Mutational analysis of a minibinder against a MarR-family transcriptional regulator

The target was a DNA-binding transcriptional regulator of the MarR family, with this sequence: MADGEHALDARQLHAWRVFIQMQEHLRSRIEQQLQASSGLSMADYSVLSVLAGAGSGRLRAHELGDKLGWEKSRLHHQLTRMTKRGLVERRAGPARAVHVELTDQGWAALTEAAPRHSAHVRELVMAPLTDQEVDQLAGISAKLLDRFQRSAP

The starting design was a 93-residue minibinder: SSELKVKVLAATAPVTLEQVSKDVVKARVTVDGRTVDVYLRREDGKLVIEKSEGEGWTVTSHSSTARDGKSLHMILAQYGDEDAHFVVAQPED

In silico complex, binder last:
Amino acid sequence: MADGEHALDARQLHAWRVFIQMQEHLRSRIEQQLQASSGLSMADYSVLSVLAGAGSGRLRAHELGDKLGWEKSRLHHQLTRMTKRGLVERRAGPARAVHVELTDQGWAALTEAAPRHSAHVRELVMAPLTDQEVDQLAGISAKLLDRFQRSAP
Amino acid sequence: SSELKVKVLAATAPVTLEQVSKDVVKARVTVDGRTVDVYLRREDGKLVIEKSEGEGWTVTSHSSTARDGKSLHMILAQYGDEDAHFVVAQPED
């Protein structure tokens, strides 16, 4: 009784291990394709995409970090690398708030990379799945994400 | 020239297309159950936003030339804290 309450059963263990392996391989495949086709890391792409979503291509650094789910030091290092490559700029704003903005090169990099990334996701993930399986993936992912976000500080 | 054809190459939200006229295609973008209709018009071989219809939405675009010379258009839609974008190829005449 007590031993079974804490351990994953065979079905749960199988599902967990396959999910983890799938996640690790997915990240590796996406990273490789973005680098090969666009010269971008997955982290580069995430920053570009979130900034573009602001419409203006500009966000306060803390807002960008919150949307990415990144700690300040991780965000700082990433932005430093992207600034050196001309993809973003950092500017001081009111109350010493730092703003991050896409450059023209950053806009171009995202705009060129997005179709190739979308095609890769379609081929890698969506093509082998039925419409019903895609809906199930969305439903399961949303359920777990909702739980994770309810516990966030 | 022929009827304007728009192809969505990438999107962060559902986009459906409806031919409105020879030179206008409507792109309906859905974000979190809210929709905006973006009217894309062919003018002088270029794609422009004619108008958008959706209370509270802001729609803008950014055009760029890819490294292979292809002209691409990113359409950006924002409603409060929600946002989406999609990329279309410039139409050929």
């Amino acid at each position: 009784m007590a031993d079974g309450e804490h351990a994953l059963d065979a079905r749960q263990l199988h599902a967990w291990r396959v999910f983890i392996q799938m996640q690790e391989h997915l990240r590796s495949r996406i990273e490789q394709q973005l680098q090969a086709s666009s010269g971008l890391s997955m982290a580069d792409y995430s920053v570009l995409s979130v900034l573009a979503g602001a419409g203006s291509g500009r966000l306060r650094a803390h807002e960008l970090g919150d949307k990415l789910g990144w700690e300040k030091s991780r965000l700082h290092h990433q932005l430093t690398r992207m600034t050196k490559r001309g993809l973003v700029e950092r500017r001081a704003g009111p109350a010493r708030a730092v703003h991050v903005e896409l450059t023209d090169q950053g806009w171009a990099a995202l705009t060129e990379a997005a179709p190739r990334h979308s095609a890769h996701v379609r081929e890698l993930v969506m093509a082998p799945l039925t419409d019903q399986e895609v809906d199930q993936l969305a439903g399961i992912s949303a359920k777990l994400l909702d739980r994770f976000q309810r516990s966030a500080p | 020239s022929s009827e304007l054809k728009v192809k969505v190459l990438a999107a962060t939200a559902p986009v459906t297309l409806e031919q409105v006229s020879k030179d206008v295609v409507k792109a309906r973008v859905t974000v979190d159950g809210r929709t905006v209709d973006v009217y894309l018009r062919r003018e002088d071989g270029k794609l422009v936003i004619e108008k958008s219809e959706g209370e509270g939405w802001t729609v803008t675009s950014h055009s760029s030339t890819a490294r292979d010379g292809k002209s691409l258009h990113m359409i950006l839609a924002q409603y409060g804290d929600e946002d989406a974008h999609f990329v279309v190829a410039q139409p050929e005449d």

The site was mostly helical. It included the target helix running through W107, L110, T111, A114 and P115, and a neighboring patch of small residues from A52 to G55. The binder covered it with a beta sheet: M74 and L76 on strand 7 and H62 on strand 6 gathered around target W107, while L9, A10 and V87 lay against target A114 and P115. Structures and outcomes alike were computed rather than measured, with each verdict resting on a model's assessment of the predicted interface.

The variant S64F/M74N was a poorer predicted binder than the starting design, which remained the current lead. On strand 6, S64 had touched target A108, and the phenylalanine also reached D104, W107 and T111. M74 had rested on target W107, L110 and T111, but asparagine kept only W107. The binder shifted, pulling L9 and A10 off target P115 and A114. A polar amide may suit this largely nonpolar patch poorly, although the two mutations were not separated.

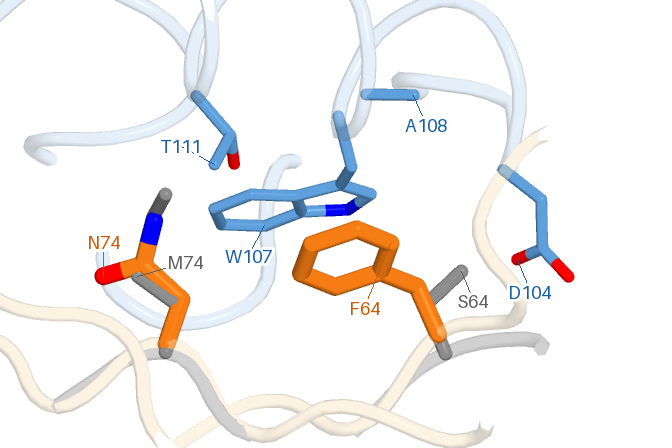
S64F/M74N with target D104, W107, A108 and T111, showing old side chains in gray, new ones in orange and target residues in blue. Each close-up shows one of several predicted models, with close polar atoms joined by dashes; some don't hold up in repeat predictions, and the text doesn't count them.

With A66H/M74F, computed binding went down sharply. A66 on strand 6 had sat against target E112, and M74 against target W107, L110 and T111. The model could not place the variant reliably, so its contacts were unknown. Either rigid ring may have crowded the target helix.

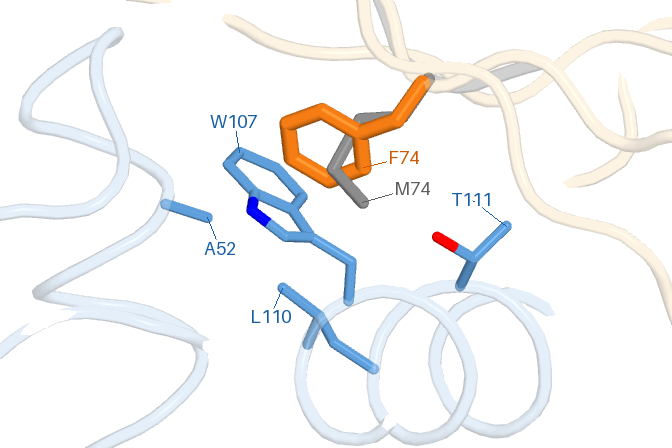
M74F with target A52, W107, L110 and T111.

L9F/V87T was computed to be strongly unfavorable. L9 on strand 1 and V87 on strand 8 had both leaned on target P115, and no dependable complex emerged after their replacement. Extra bulk at one position or a hydroxyl at the other could have spoiled the nonpolar fit around the proline.

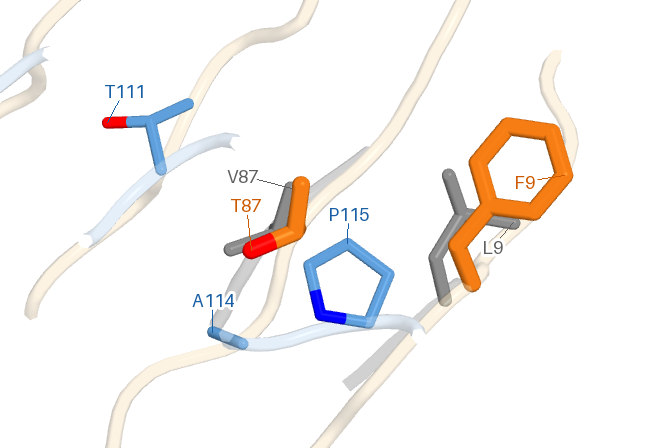
L9F/V87T with target T111, A114 and P115.

L9M/D83L was less likely to bind, by the model, and the starting design stayed the current lead. Methionine preserved the contact with target P115, and leucine at loop position 83 touched target G55 as well as G53. Elsewhere, binder V87 gained target T111 while L76 lost target A52. These modest exchanges did not clearly explain the decline.

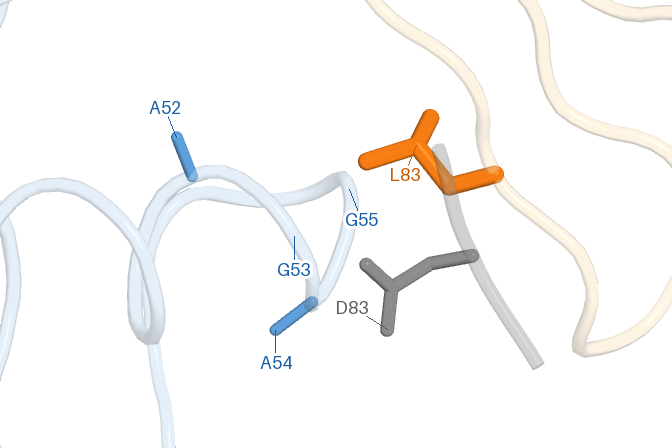
D83L with target A52, G53, A54 and G55.

S2P/Q78N was a far better predicted binder and became the current lead. Loop position 2 had no steady target contact before or after. Q78 on strand 7 had only grazed target G53 to G55, and asparagine made no lasting contact. The binder nevertheless repositioned: D83 formed a salt bridge with target K67, and A84 settled against target G53 with a hydrogen bond between their backbones. Binder A66 and the R67 backbone lost target E112, and V87 left target P115. The new loop anchoring plausibly accounted for the gain, but how either mutation produced it was unclear.

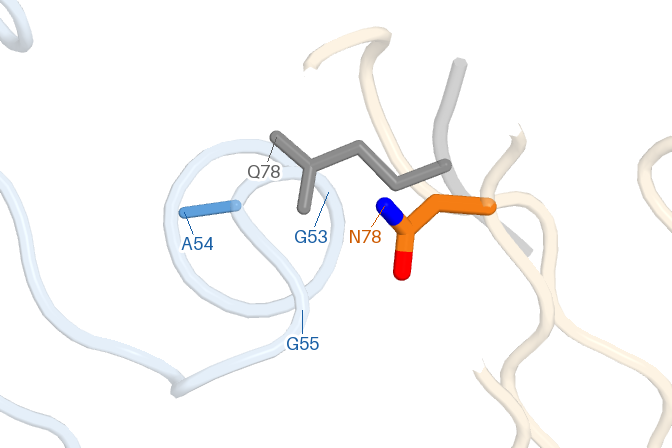
Q78N with target G53, A54 and G55.

When H73L/A89V was added, computed binding went up, and both mutations were carried forward. H73 on strand 7 had brushed target T111, whereas leucine had no regular partner on the target. Position 89 on strand 8 stayed out of the interface. The only new contact was between binder S64 and target T111, so the effect may have been indirect, perhaps through a steadier sheet.

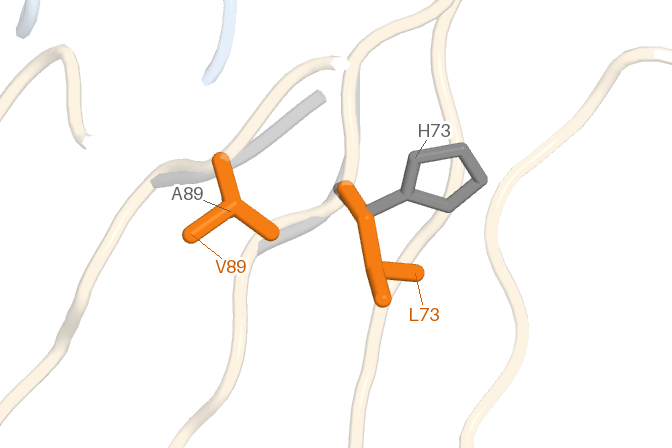
H73L/A89V, with no target residue near enough to be drawn.

The reversion N78Q was computed to be favorable and joined the current lead. Where asparagine had found no steady partner, glutamine hydrogen-bonded to the backbone of target A54, probably because its extra methylene supplied the reach. Binder F86 also came against target L110. This suggested that the earlier gain from S2P/Q78N did not depend on asparagine, although S2P was never tested alone.

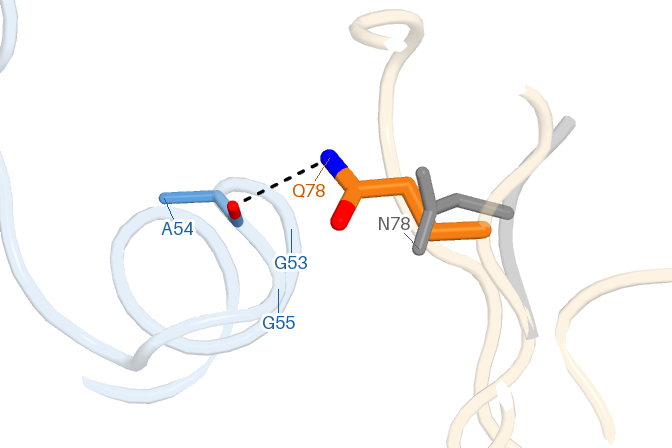
N78Q with target G53, A54 and G55.

T65H left computed binding about the same and was not kept. Threonine and histidine at this strand 6 position both merely skimmed target E112, consistent with a peripheral role. A new contact between binder R67 and target R116 brought no evident benefit.

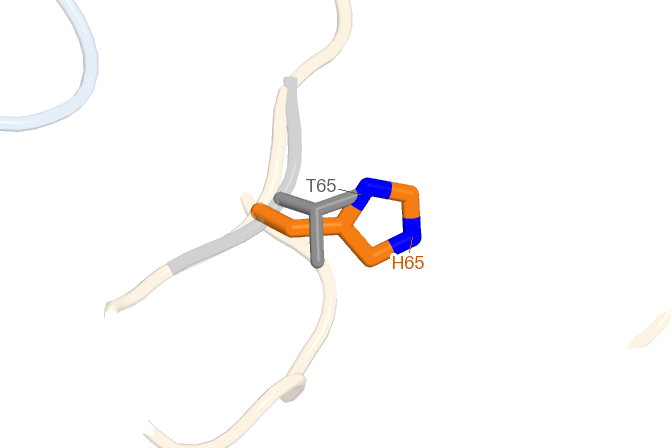
T65H, with no target residue near enough to be drawn.

T65D/L76H was a much poorer predicted binder than the current lead. L76 had lain against target A52, G55 and W107, while T65 had hardly met target E112. The variant gave no trustworthy arrangement. A polar imidazole may have fitted badly in the leucine's nonpolar niche, and aspartate may have been repelled by target E112, but neither effect was isolated.

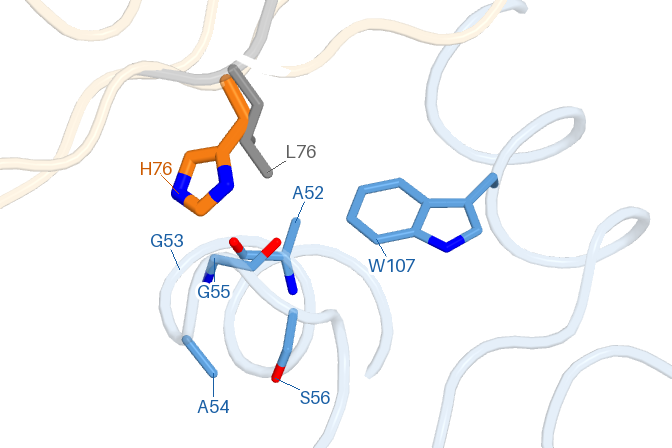
L76H with target A52 to S56 and W107.

M74L was computed to be roughly neutral, so methionine was retained. Leucine kept the contacts with target L110 and T111 but gave up W107. That particular contact therefore appeared dispensable when an aliphatic side chain still covered the other two residues.

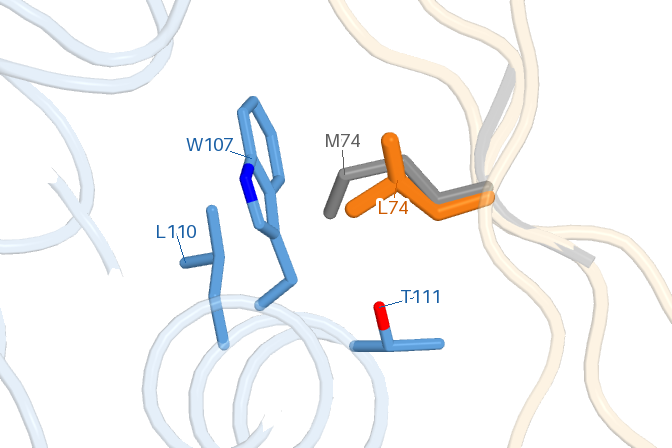
M74L with target W107, L110 and T111.

R67V/D83F made the design far less likely to bind, by the model. In the binder's loops, R67 had lightly touched target S37 and S38, and D83 had paired with target K67. The variant's placement was too uncertain to assign contacts. Loss of the salt bridge was a plausible cause, though a contribution from valine could not be excluded.

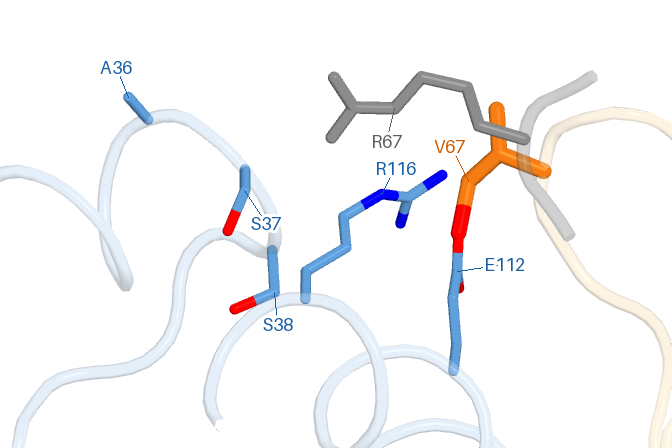
R67V with target A36, S37, S38, E112 and R116.

H62V/R67S was an equivalent predicted binder, and the current lead was unchanged. Valine lay against target W107 as histidine had, and serine replaced the arginine's glancing contacts with a hydrogen bond to target R116. Neither original side chain seemed essential, at least in this combination.

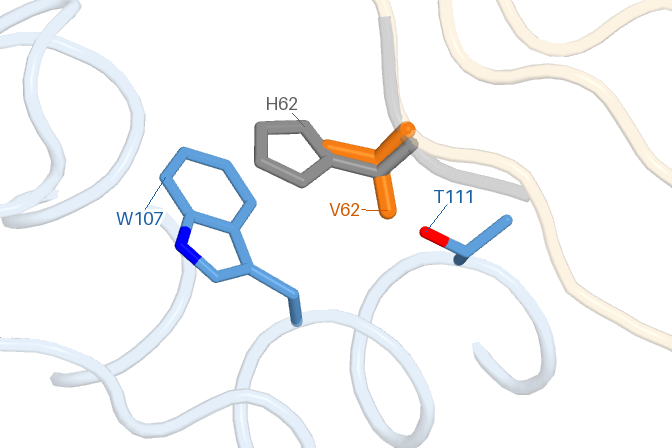
H62V with target W107 and T111.

For D83M/F86L, computed binding fell steeply. Methionine removed the charge that had paired with target K67, and leucine replaced a strand 8 ring that had covered target L110 and A114. With no reliable complex to inspect, either loss or both could have been responsible.

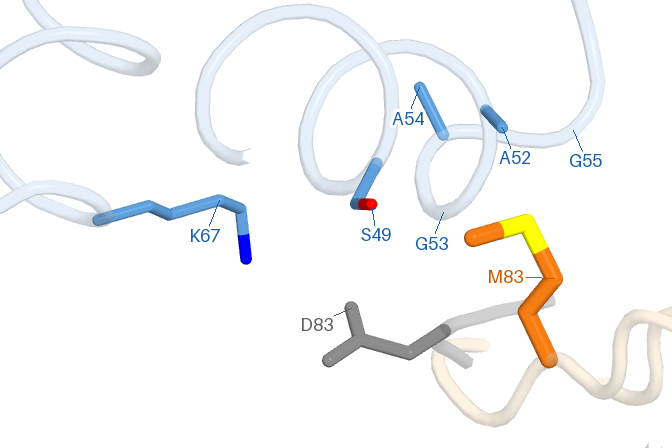
D83M with target S49, A52 to G55 and K67.

A84N was computed to be highly unfavorable. Asparagine preserved the alanine's packing and backbone hydrogen bond with target G53, and added a hydrogen bond to the backbone of target A52. However, binder Q78 lost its bond to target A54. The larger polar side chain may have disturbed a closely fitted loop, although this trade did not fully explain the size of the drop.

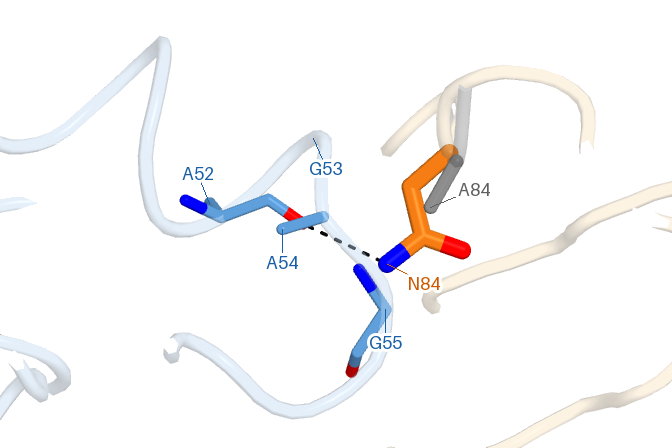
A84N with target A52, G53, A54 and G55.

L9Q/H62L was much less likely to bind, by the model. L9 had covered target P115 and H62 had met target W107, but the variant could not be positioned with confidence. Because valine had been tolerated at position 62, the polar glutamine beside the proline was the likelier cause, though this remained an inference.

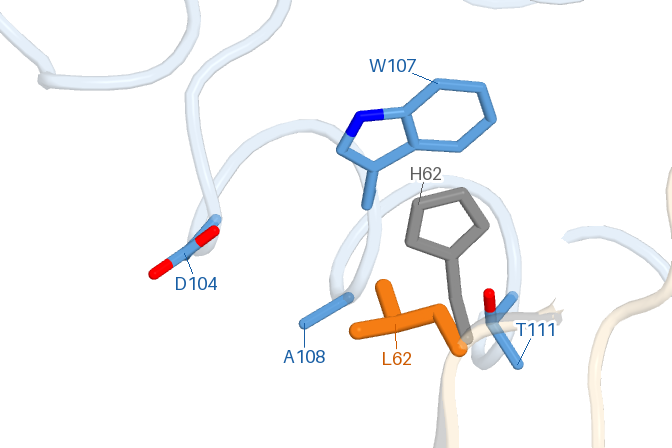
H62L with target D104, W107, A108 and T111.

D83E was a far poorer predicted binder. Aspartate had formed the salt bridge to target K67, and glutamate yielded no credible complex despite carrying the same charge. Side-chain length therefore seemed to matter here, perhaps because a longer acid could not pair with the lysine while the loop stayed against target G53.

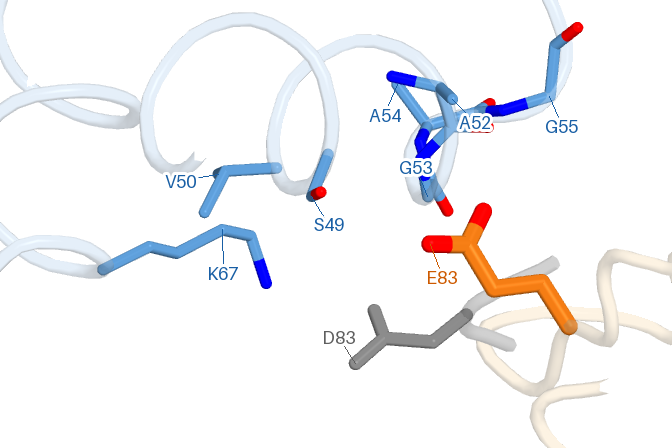
D83E with target S49, V50, A52 to G55 and K67.

The best design overall carried S2P/H73L/A89V, with Q78 restored. It had a confidently modelled interface and was a far better predicted binder than the start: SPELKVKVLAATAPVTLEQVSKDVVKARVTVDGRTVDVYLRREDGKLVIEKSEGEGWTVTSHSSTARDGKSLLMILAQYGDEDAHFVVVQPED

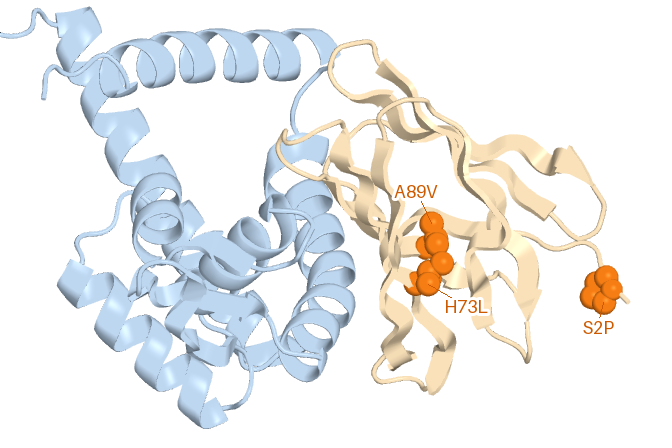
The final complex, with the target in pale blue, the binder in pale orange and side chains that differ from the start as orange spheres.

Against this target, the predictions favored a largely nonpolar sheet laid along the helix. Binder L76 covered target A52, G55 and W107, and methionine or leucine at position 74 covered target L110 and T111. Binder F86 and A10 met target A114, L9 and V88 met target P115, and S64 and L72 lay by target T111 and E112. At the edge, the predictions favored precise polar anchors: aspartate at 83 for target K67, glutamine at 78 for the target A54 backbone, and a small alanine at 84 against target G53. Binder positions 62, 65 and 67 tolerated some change, and the retained mutations all lay outside the direct interface. The predictions argued most clearly against lengthening D83 or placing asparagine at 84. On the weaker evidence of paired mutations, they also disfavored uncharged residues at 83, polar residues at 9, 74 or 76, and aromatic rings at 9 or 74.